Substitutions in an antibody Fv directed at a DUF559 domain-containing protein

Target sequence: MTEPLPTYHTDEMPSEPERAFLTHWHQLASGYPEPLCQENGGELLFATEVGRKFRFDFAWPKLRVAVEIDGGQWKSKGGRHARDTDREKHNCAVSLGWYVLRYSPEMVESDPVRMIREVVSLLKRRLDE

Starting Fv, numbered sequentially along each chain: VH: QVQLKQSGPGLVQPSQSLSITCTVSGFSLTSYSVHWVRQSPGKGLEWLGVIFKLGIIAYNTPFTSRLSINKDNSKSQVFFKMNSLQSNDTAIYYCARLVSTRYNDSSYWGQGTLVTVSA VL: DILLTQSPVILSVSPGERVSFSCRASQSVDNNLHWYQQRTNGSPRLLIKYASTLDSGIPSRFSGSGSGTDFTLSINSVESEDIADYYCQQDFFVPFTFGAGTKLELK

Predicted complex (target, then binder):
């Protein structure tokens, strides 16, 4: 497994949905490896090897698993450029061999158990494989 | 044939350390995780921890401060060390290869190591 | 931690009878529930994996059913070699956990 470049830390506070994700994670999946995230080591800059500054909200680099909480999209104007940049980020992650799960703030709030089960199932598969 | 063979029985004095070596054959430690489970009259079967094939380690929370699991892939050996044993740590300790989510696989257990901690 | 509650503690049956073992999980483990047999002085032996899949070499009189929180192991015609303790185990959440077991004995 190729070791990623050093994590780029920002001073940005995690969003409320991101904090909620981590709370649910600790309640339901505390025995699984901890993700890199704003509250734990900073957000991973996963695309520096290809000259991009894309980050994951939550990452397990050794397993190539990431979780994205799409709450930041509500702050953008929602124009074509914002949607295309999101597609570029996803395509970049896939091209670099990442497994990415994406959740909206509504999904984090309304069915957190299902969300965490999906993440756990993916991590377990990656840990076994 | 898949086998897990454990080092011999242990008589341990209170506050001392327990060490068990699990030697595996018939599979590679780079392809499968190895788990540790103990069995006692008081707590039954209790999962202690795992070393995953990629070298990631997870411990059951009560044991995090005193349990160490390591492996040597080239020697096909997994090492279990637990410190500060007390009488309630008396149990049969197993290493095991458990069912994998991606593999239609079986479960393989060591013969067990009886560990007695004198009162 | 996921609590697995097995019932009953002891099953006493005559050879040839059908017997069922219950395992209830404190929260859903999907189908990540496995059944083991343990004879006196033996290591655990896998019987059923993923709630309902018979492990290779296990007699067809054994079967498993359930998903989520309620699981059942069945032996449709008990034989004397089936005298053992039976455990359920979940591996969806870490730590992995086991039930306390059900002892099967013959009358």
């Amino acid at each position: 497994m190729t070791e990623p470049l050093p994590t780029y830390h920002t001073d940005e506070m995690p969003s409320e949905p991101e904090r909620a994700f981590l709370t649910h994670w600790h309640q339901l999946a505390s025995g699984y490896p901890e993700p890199l995230c704003q509250e734990n080591g900073g957000e991973l800059l996963f695309a520096t090897e290809v000259g991009r500054k894309f980050r994951f909200d939550f990452a397990w680099p050794k397993l190539r698993v990431a979780v994205e909480i799409d709450g930041g999209q509500w702050k953008s104007k929602g124009g074509r450029h914002a949607r295309d940049t999101d597609r570029e980020k996803h395509n970049c992650a896939v091209s670099l061999g990442w497994y990415v799960l994406r959740y909206s703030p509504e999904m984090v709030e309304s069915d957190p158990v299902r969300m965490i089960r999906e993440v756990v199932s993916l991590l377990k598969r990656r840990l076994d494989e | 044939q898949v086998q897990l063979k454990q080092s011999g029985p242990g008589l341990v004095q209170p506050s001392q350390s327990l060490s068990i070596t699990c030697t595996v054959s018939g599979f590679s430690l780079t392809s499968y995780s190895v788990h540790w489970v103990r069995q006692s009259p008081g707590k039954g079967l209790e999962w202690l921890g795992v070393i995953f094939k990629l070298g990631i380690i997870a411990y059951n929370t009560p044991f995090t401060s005193r349990l160490s699991i390591n492996k040597d892939n080239s020697k096909s050996q997994v090492f279990f060390k637990m410190n500060s044993l007390q009488s309630n740590d008396t149990a049969i300790y197993y290493c095991a290869r458990l069912v994998s989510t991606r593999y239609n696989d079986s479960s393989y257990w060591g013969q067990g190591t009886l560990v007695t901690v004198s009162a | 931690d996921i609590l697995l509650t097995q019932s009953p503690v002891i099953l006493s049956v005559s050879p040839g009878e059908r017997v069922s073992f219950s395992c209830r999980a404190s929260q859903s483990v999907d189908n990540n529930l496995h059944w083991y047999q343990q004879r006196t002085n033996g290591s655990p032996r896998l019987l059923i994996k993923y709630a309902s899949t018979l492990d290779s070499g296990i007699p067809s009189r054994f079967s498993g059913s359930g998903s989520g929180t309620d699981f059942t192991l069945s032996i449709n015609s008990v034989e004397s070699e089936d005298i053992a303790d039976y455990y359920c185990q979940q591996d969806f959440f870490v730590p992995f956990t086991f039930g306390a077991g059900t002892k099967l004995e013959l009358k």

All structures and binding outcomes here are computed predictions, with no affinity measurements behind them.

(1) L:Val94Arg alters CDR-L3, where the valine packs against Gly31 and Tyr32 in a target loop (L: and H: mark the antibody's light and heavy chains; target residues have no prefix). Predicted binding is reduced relative to the starting design. The variant has no reliable pose, but a long, charged side chain probably suits this contact less than a compact, nonpolar one.

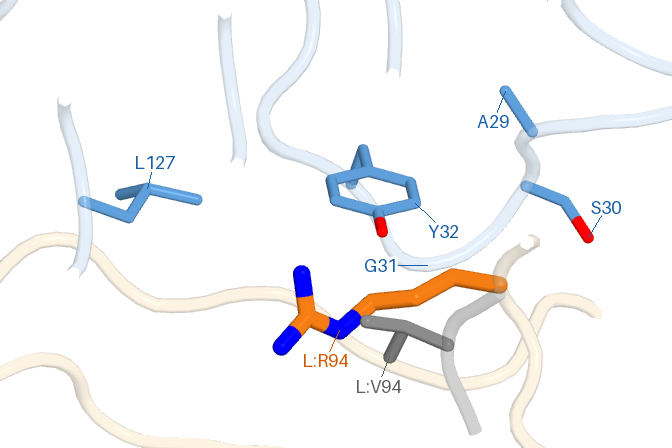
L:Val94Arg near target Gly31 and Tyr32, with the old side chain gray, the new one orange and target residues blue. In every panel, a dashed line is a polar contact in that particular model; the text follows the consensus of the predictions, so the two can differ.

(2) H:Thr101Pro replaces a CDR-H3 threonine that rests on Lys124 and hydrogen-bonds to Asp128 through both backbone and side chain. The substitution reduces predicted binding, and the complex cannot be modelled with confidence. Proline has neither a hydroxyl nor a backbone NH, so it probably forfeits these bonds and may also distort the loop.

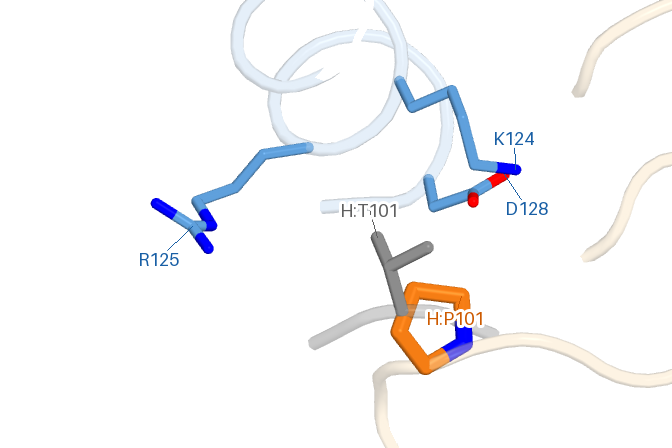
H:Thr101Pro with target Lys124, Arg125 and Asp128.

(3) L:Phe96Leu changes a CDR-L3 residue that only grazes Lys124. Predicted binding is reduced, and no dependable pose emerges. So slight a contact does not explain the loss; the ring may instead support the neighbouring loops.

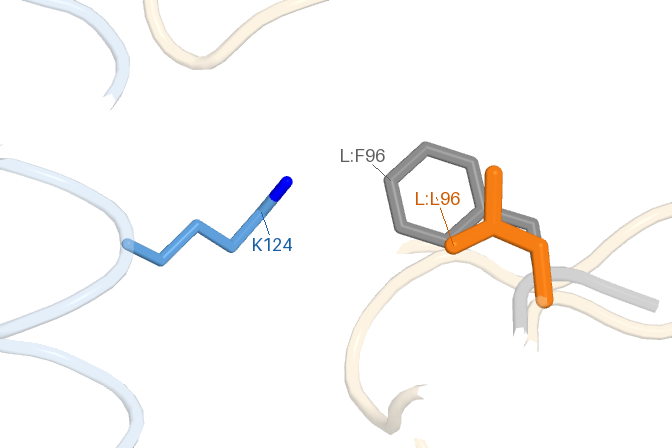
L:Phe96Leu beside target Lys124.

(4) H:Leu54Gly removes a CDR-H2 side chain in marginal contact with Met1, Lys62 and Leu63. This variant shows reduced predicted binding, and its placement is uncertain. Glycine offers little nonpolar surface and may make the loop too flexible.

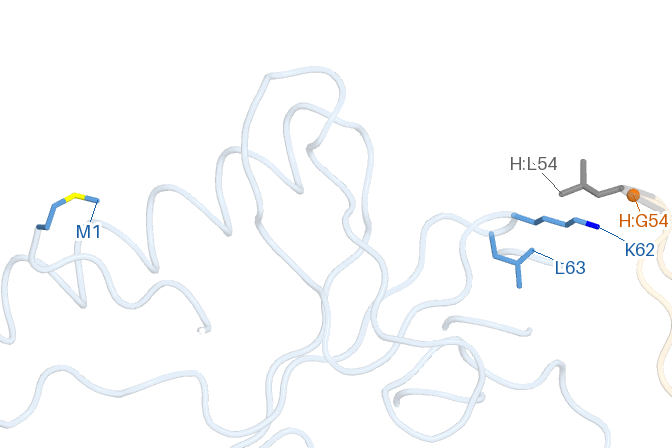
H:Leu54Gly with target Met1, Lys62 and Leu63.

(5) L:Phe92Tyr adds a hydroxyl to a CDR-L3 ring that packs against Arg117 and Val120, while the residue's backbone hydrogen-bonds to Tyr32. Predicted binding is reduced, with no trustworthy pose. The hydroxyl may be crowded against the target helix, or buried without a partner.

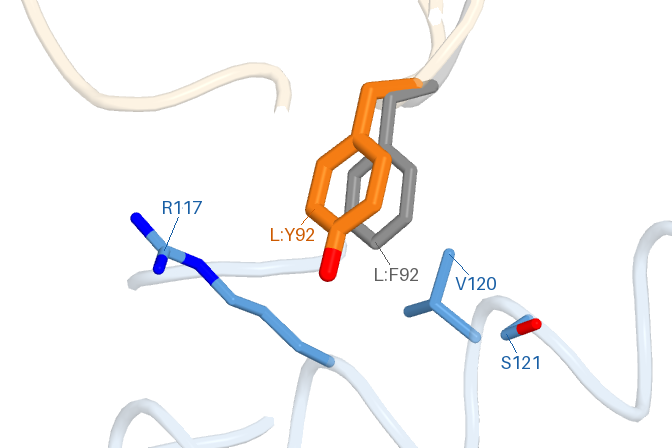
L:Phe92Tyr near target Arg117, Val120 and Ser121.

(6) L:Ser28Tyr replaces a CDR-L1 serine whose backbone and hydroxyl both hydrogen-bond to Arg117. The result is reduced predicted binding and an unresolved pose. Tyrosine holds its hydroxyl much farther out, and probably cannot reproduce this close-range arrangement.

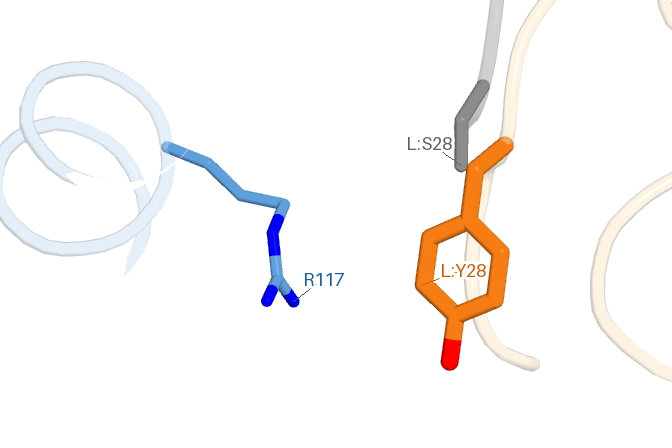
L:Ser28Tyr beside target Arg117.

(7) L:Gln27Leu alters the adjacent CDR-L1 position, where glutamine brushes target Leu28. Predicted binding is greatly improved, making this the best design so far. The leucine touches Leu28 and Arg117 only lightly. Elsewhere, H:Thr101 gains packing against Arg125, and H:Arg102 takes over from H:Lys53 in hydrogen-bonding to the Asp128 backbone. A nonpolar side chain may suit the vicinity of Leu28, although such light contacts hardly account for the size of the gain.

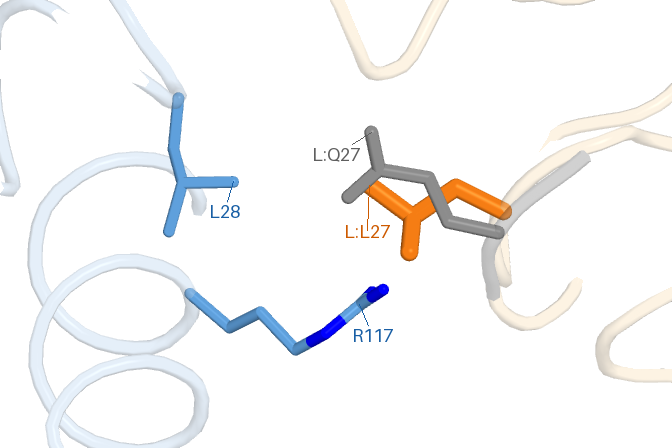
L:Gln27Leu with target Leu28 and Arg117.

(8) H:Lys53Tyr, made with L:Leu27 retained, replaces a CDR-H2 lysine that lies against Glu129 and hydrogen-bonds to its backbone. Against the best design so far, predicted binding is sharply reduced. No credible pose is obtained. The target sequence ends in the acidic Asp128 and Glu129, which probably favor a flexible, positive side chain over a neutral ring.

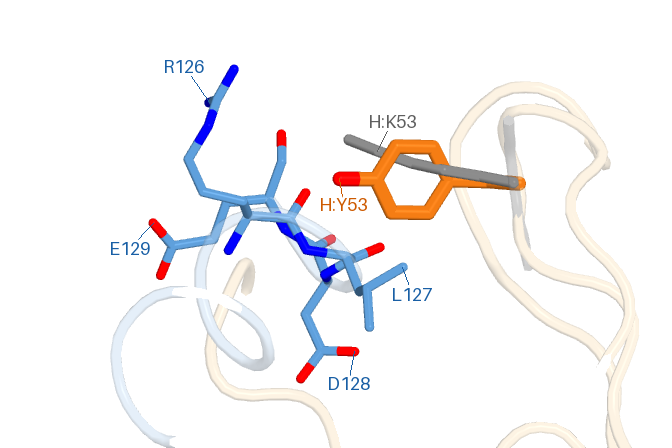
H:Lys53Tyr, laid onto the earlier design's pose, with target residues Arg126 to Glu129.

(9) L:Asp91Trp replaces a CDR-L3 aspartate that engages Lys124 through a salt bridge and a backbone hydrogen bond. Predicted binding is greatly reduced. Tryptophan merely packs against Lys124, while H:Thr101 loses its hydrogen bonds to Asp128 and its packing on Arg125. The bulky indole appears to disturb the seating of CDR-H3.

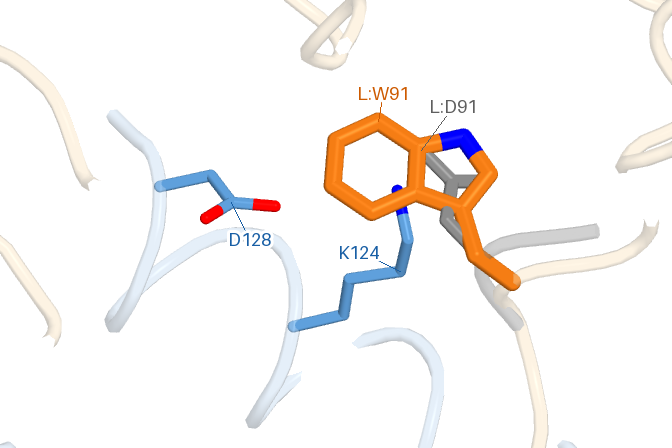
L:Asp91Trp with target Lys124 and Asp128.

(10) L:Asn32Asp puts a negative charge in CDR-L1, where asparagine makes only glancing contact with Lys124. The change reduces predicted binding. A salt bridge to Lys124 does form, and H:Lys53 regains its bond to the Asp128 backbone. However, H:Arg102 loses its own bond there, and the packing of H:Ser100 on Asp128 and H:Thr101 on Arg125 disappears. With L:Asp91 already pairing with the lysine, another carboxylate may add more repulsion and desolvation cost than attraction.

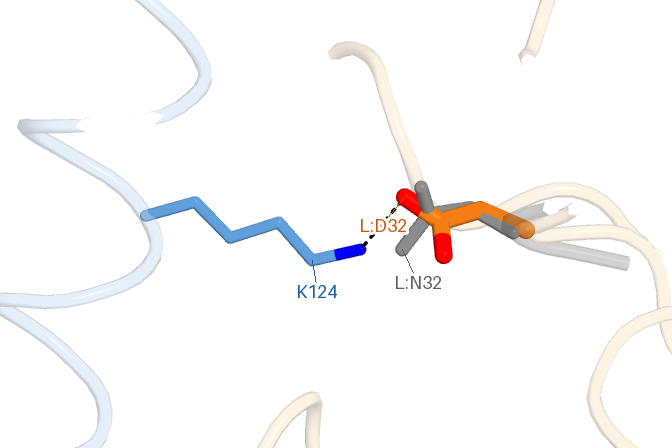
L:Asn32Asp beside target Lys124.

(11) H:Ile56Asp changes a CDR-H2 isoleucine that packs against Lys62 and Leu63. A large reduction in predicted binding follows, and the model does not settle on a reliable pose. Despite the nearby lysine, this contact is probably hydrophobic in character and poorly served by a short, charged side chain.

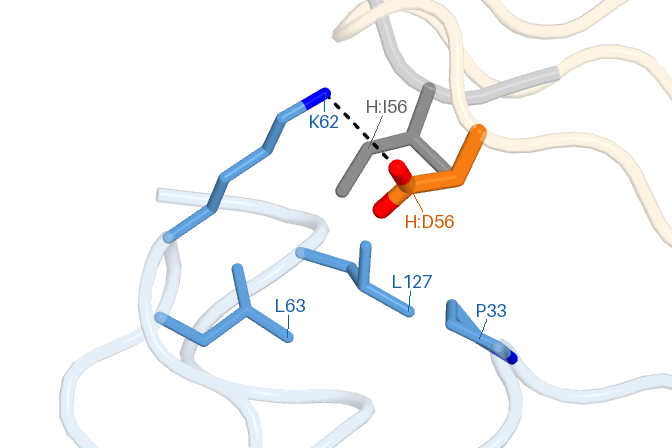
H:Ile56Asp with target Pro33, Lys62, Leu63 and Leu127.

(12) H:Leu54Phe enlarges the CDR-H2 leucine, which now just reaches Lys62 and Leu63. Predicted binding is strongly reduced. The ring packs against Leu63 and Leu127, and H:Lys53 regains its bond to the Asp128 backbone, while H:Thr101 loses its packing on Arg125. These contacts do not explain so large a loss. Since glycine also reduces predicted binding, the position may need an intermediate size.

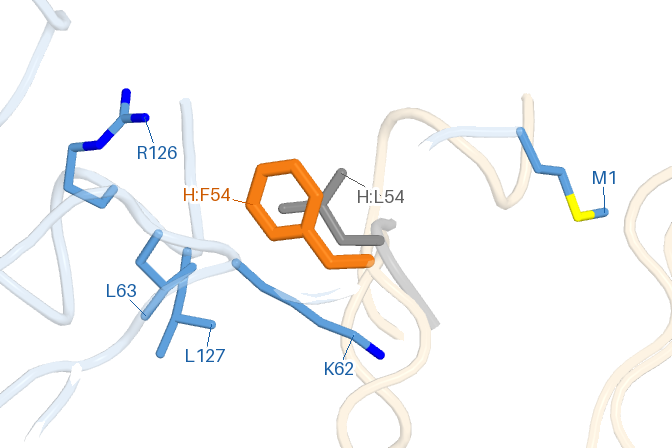
H:Leu54Phe near target Lys62, Leu63 and Leu127.

(13) L:Asp91Ser shortens and neutralizes the aspartate that holds Lys124 by salt bridge and backbone hydrogen bond. Predicted binding is essentially unchanged, and the aspartate is kept. Serine only skims Tyr32 and Lys124; the contact of H:Thr101 with Arg125 and the bond from H:Arg102 to Asp128 are also lost. The salt bridge thus seems dispensable, suggesting that the penalty for tryptophan arises mainly from bulk.

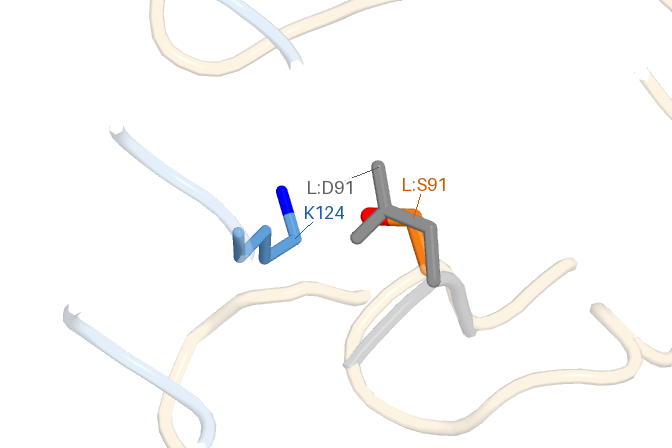
L:Asp91Ser beside target Lys124.

(14) L:Phe92Tyr is now made in the L:Leu27 background, where the phenylalanine packs against Arg117, Val120 and Ser121 and keeps its backbone bond to Tyr32. Here predicted binding is greatly reduced, again without a dependable pose. A loss in both backgrounds suggests that this face of the helix accommodates the ring but not its added hydroxyl.

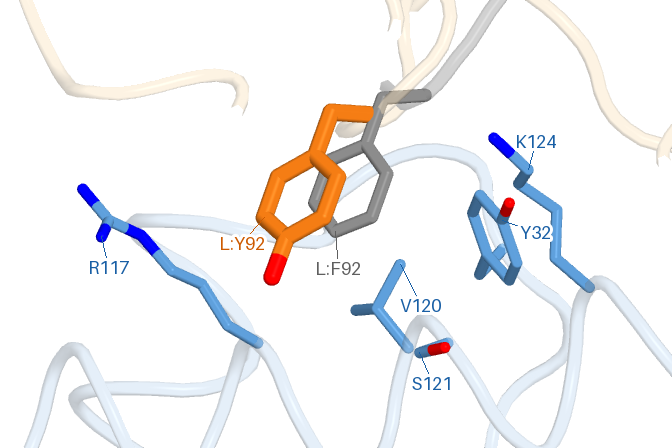
L:Phe92Tyr with target Tyr32, Arg117, Val120, Ser121 and Lys124.

(15) H:Ser100Thr adds a methyl group to a CDR-H3 serine lying against Asp128. Predicted binding is improved, and the variant becomes the best design so far. Threonine still packs against Asp128, while H:Thr101 loses its contact with Arg125. No new contact explains the gain, though the branched side chain may fill the space better or steady the loop.

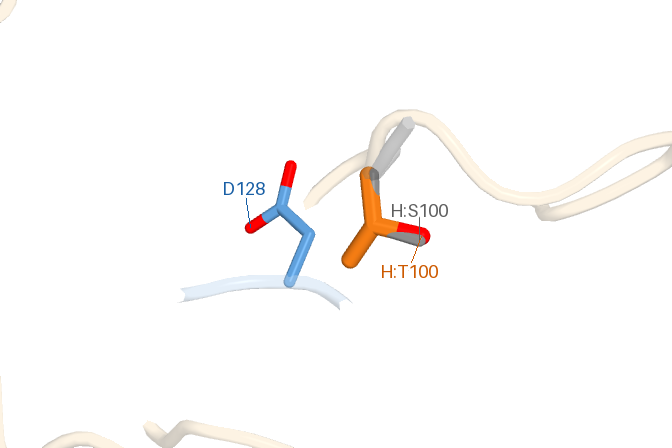
H:Ser100Thr beside target Asp128.

(16) H:Lys53Arg, added to L:Gln27Leu/H:Ser100Thr, replaces the lysine that packs against Glu129 and bonds to its backbone. This substitution improves predicted binding and is carried forward. Arginine keeps those contacts and adds hydrogen bonds to the backbones of Arg126 and Leu127. Its guanidinium group probably suits the carbonyls exposed at the end of the helix, enough to outweigh the nearby positive charge of Arg126. Tyrosine offers neither that charge nor such an array of donors.

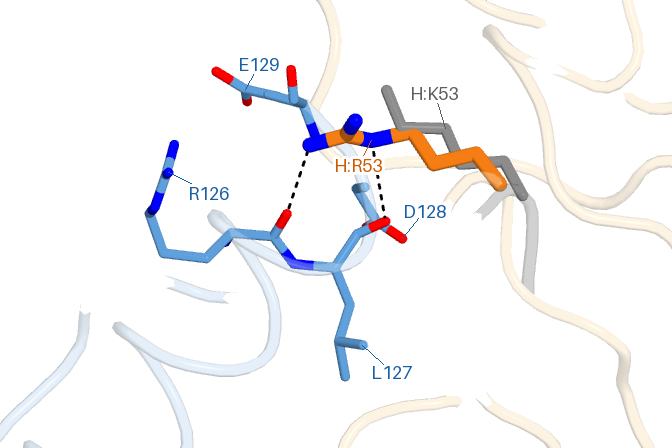
H:Lys53Arg with target Arg126, Leu127, Asp128 and Glu129.

(17) L:Phe93Leu changes a CDR-L3 ring that by now makes only faint contact with Leu28, Tyr32 and Arg117. Predicted binding is about the same as for the best design so far, so phenylalanine stays. Leucine packs against Leu28 and Val120, while H:Ile56 loses its packing on Pro33. The changes may offset one another.

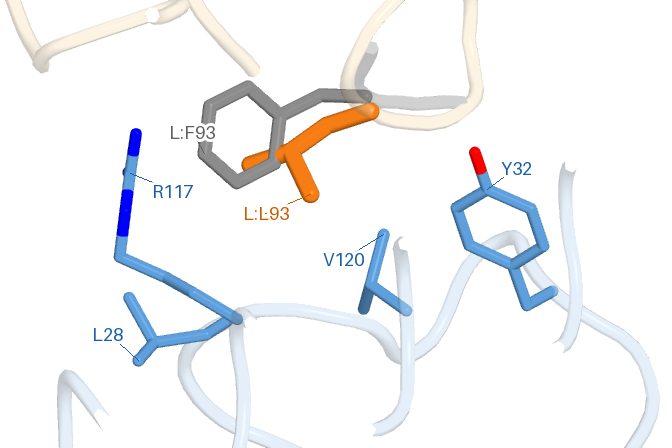
L:Phe93Leu with target Leu28, Tyr32, Arg117 and Val120.

The best design overall is L:Gln27Leu/H:Lys53Arg/H:Ser100Thr, with a confidently modelled interface and greatly improved predicted binding relative to the start.

Final Fv sequence: VH: QVQLKQSGPGLVQPSQSLSITCTVSGFSLTSYSVHWVRQSPGKGLEWLGVIFRLGIIAYNTPFTSRLSINKDNSKSQVFFKMNSLQSNDTAIYYCARLVTTRYNDSSYWGQGTLVTVSA VL: DILLTQSPVILSVSPGERVSFSCRASLSVDNNLHWYQQRTNGSPRLLIKYASTLDSGIPSRFSGSGSGTDFTLSINSVESEDIADYYCQQDFFVPFTFGAGTKLELK

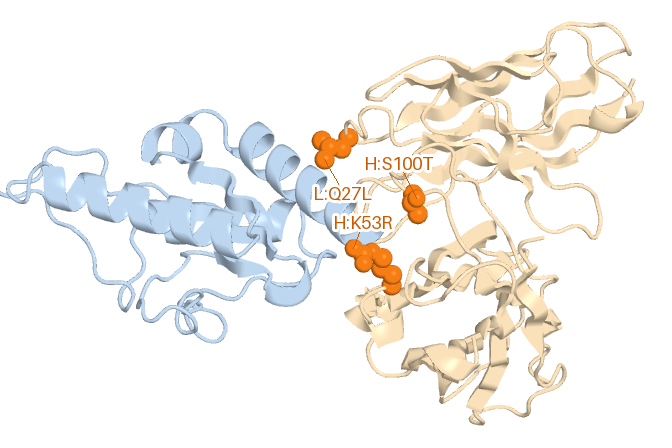
The final complex, with the target pale blue, the antibody pale orange and the side chains that differ from the start as orange spheres.

The predictions favor a binder that follows the target's last helix from Arg117 to the acidic chain end. At that end, they favor arginine at H:53 to bond to the exposed backbone, threonine at H:100 against Asp128, and a hydrogen-bonding residue such as H:Thr101, which in the final model engages Asp128 and Glu129. H:Arg102 also bonds to the Asp128 backbone. Arg117 is met by the small, polar L:Ser28 and by a salt bridge from L:Asp30. Near Lys124, a small residue at L:91 appears to matter more than a charged one.

The remaining positions favor nonpolar side chains of suitable size: L:Phe92 against Arg117 and Val120, L:Val94 against Gly31 and Tyr32, and H:Ile56 against Pro33, Lys62 and Leu63, with H:Phe52 resting on Leu127. Leucine is preferred at L:27 and H:54, and phenylalanine at L:96, although all touch the target only lightly; L:93 accepts either.

The predictions disfavor charge at H:56 and L:94, an added acid at L:32, a hydroxyl on the L:92 ring, proline at H:101, glycine at H:54, and aromatic bulk at L:28, L:91, H:53 or H:54. On this target, a new salt bridge or extra packing does not by itself improve predicted binding.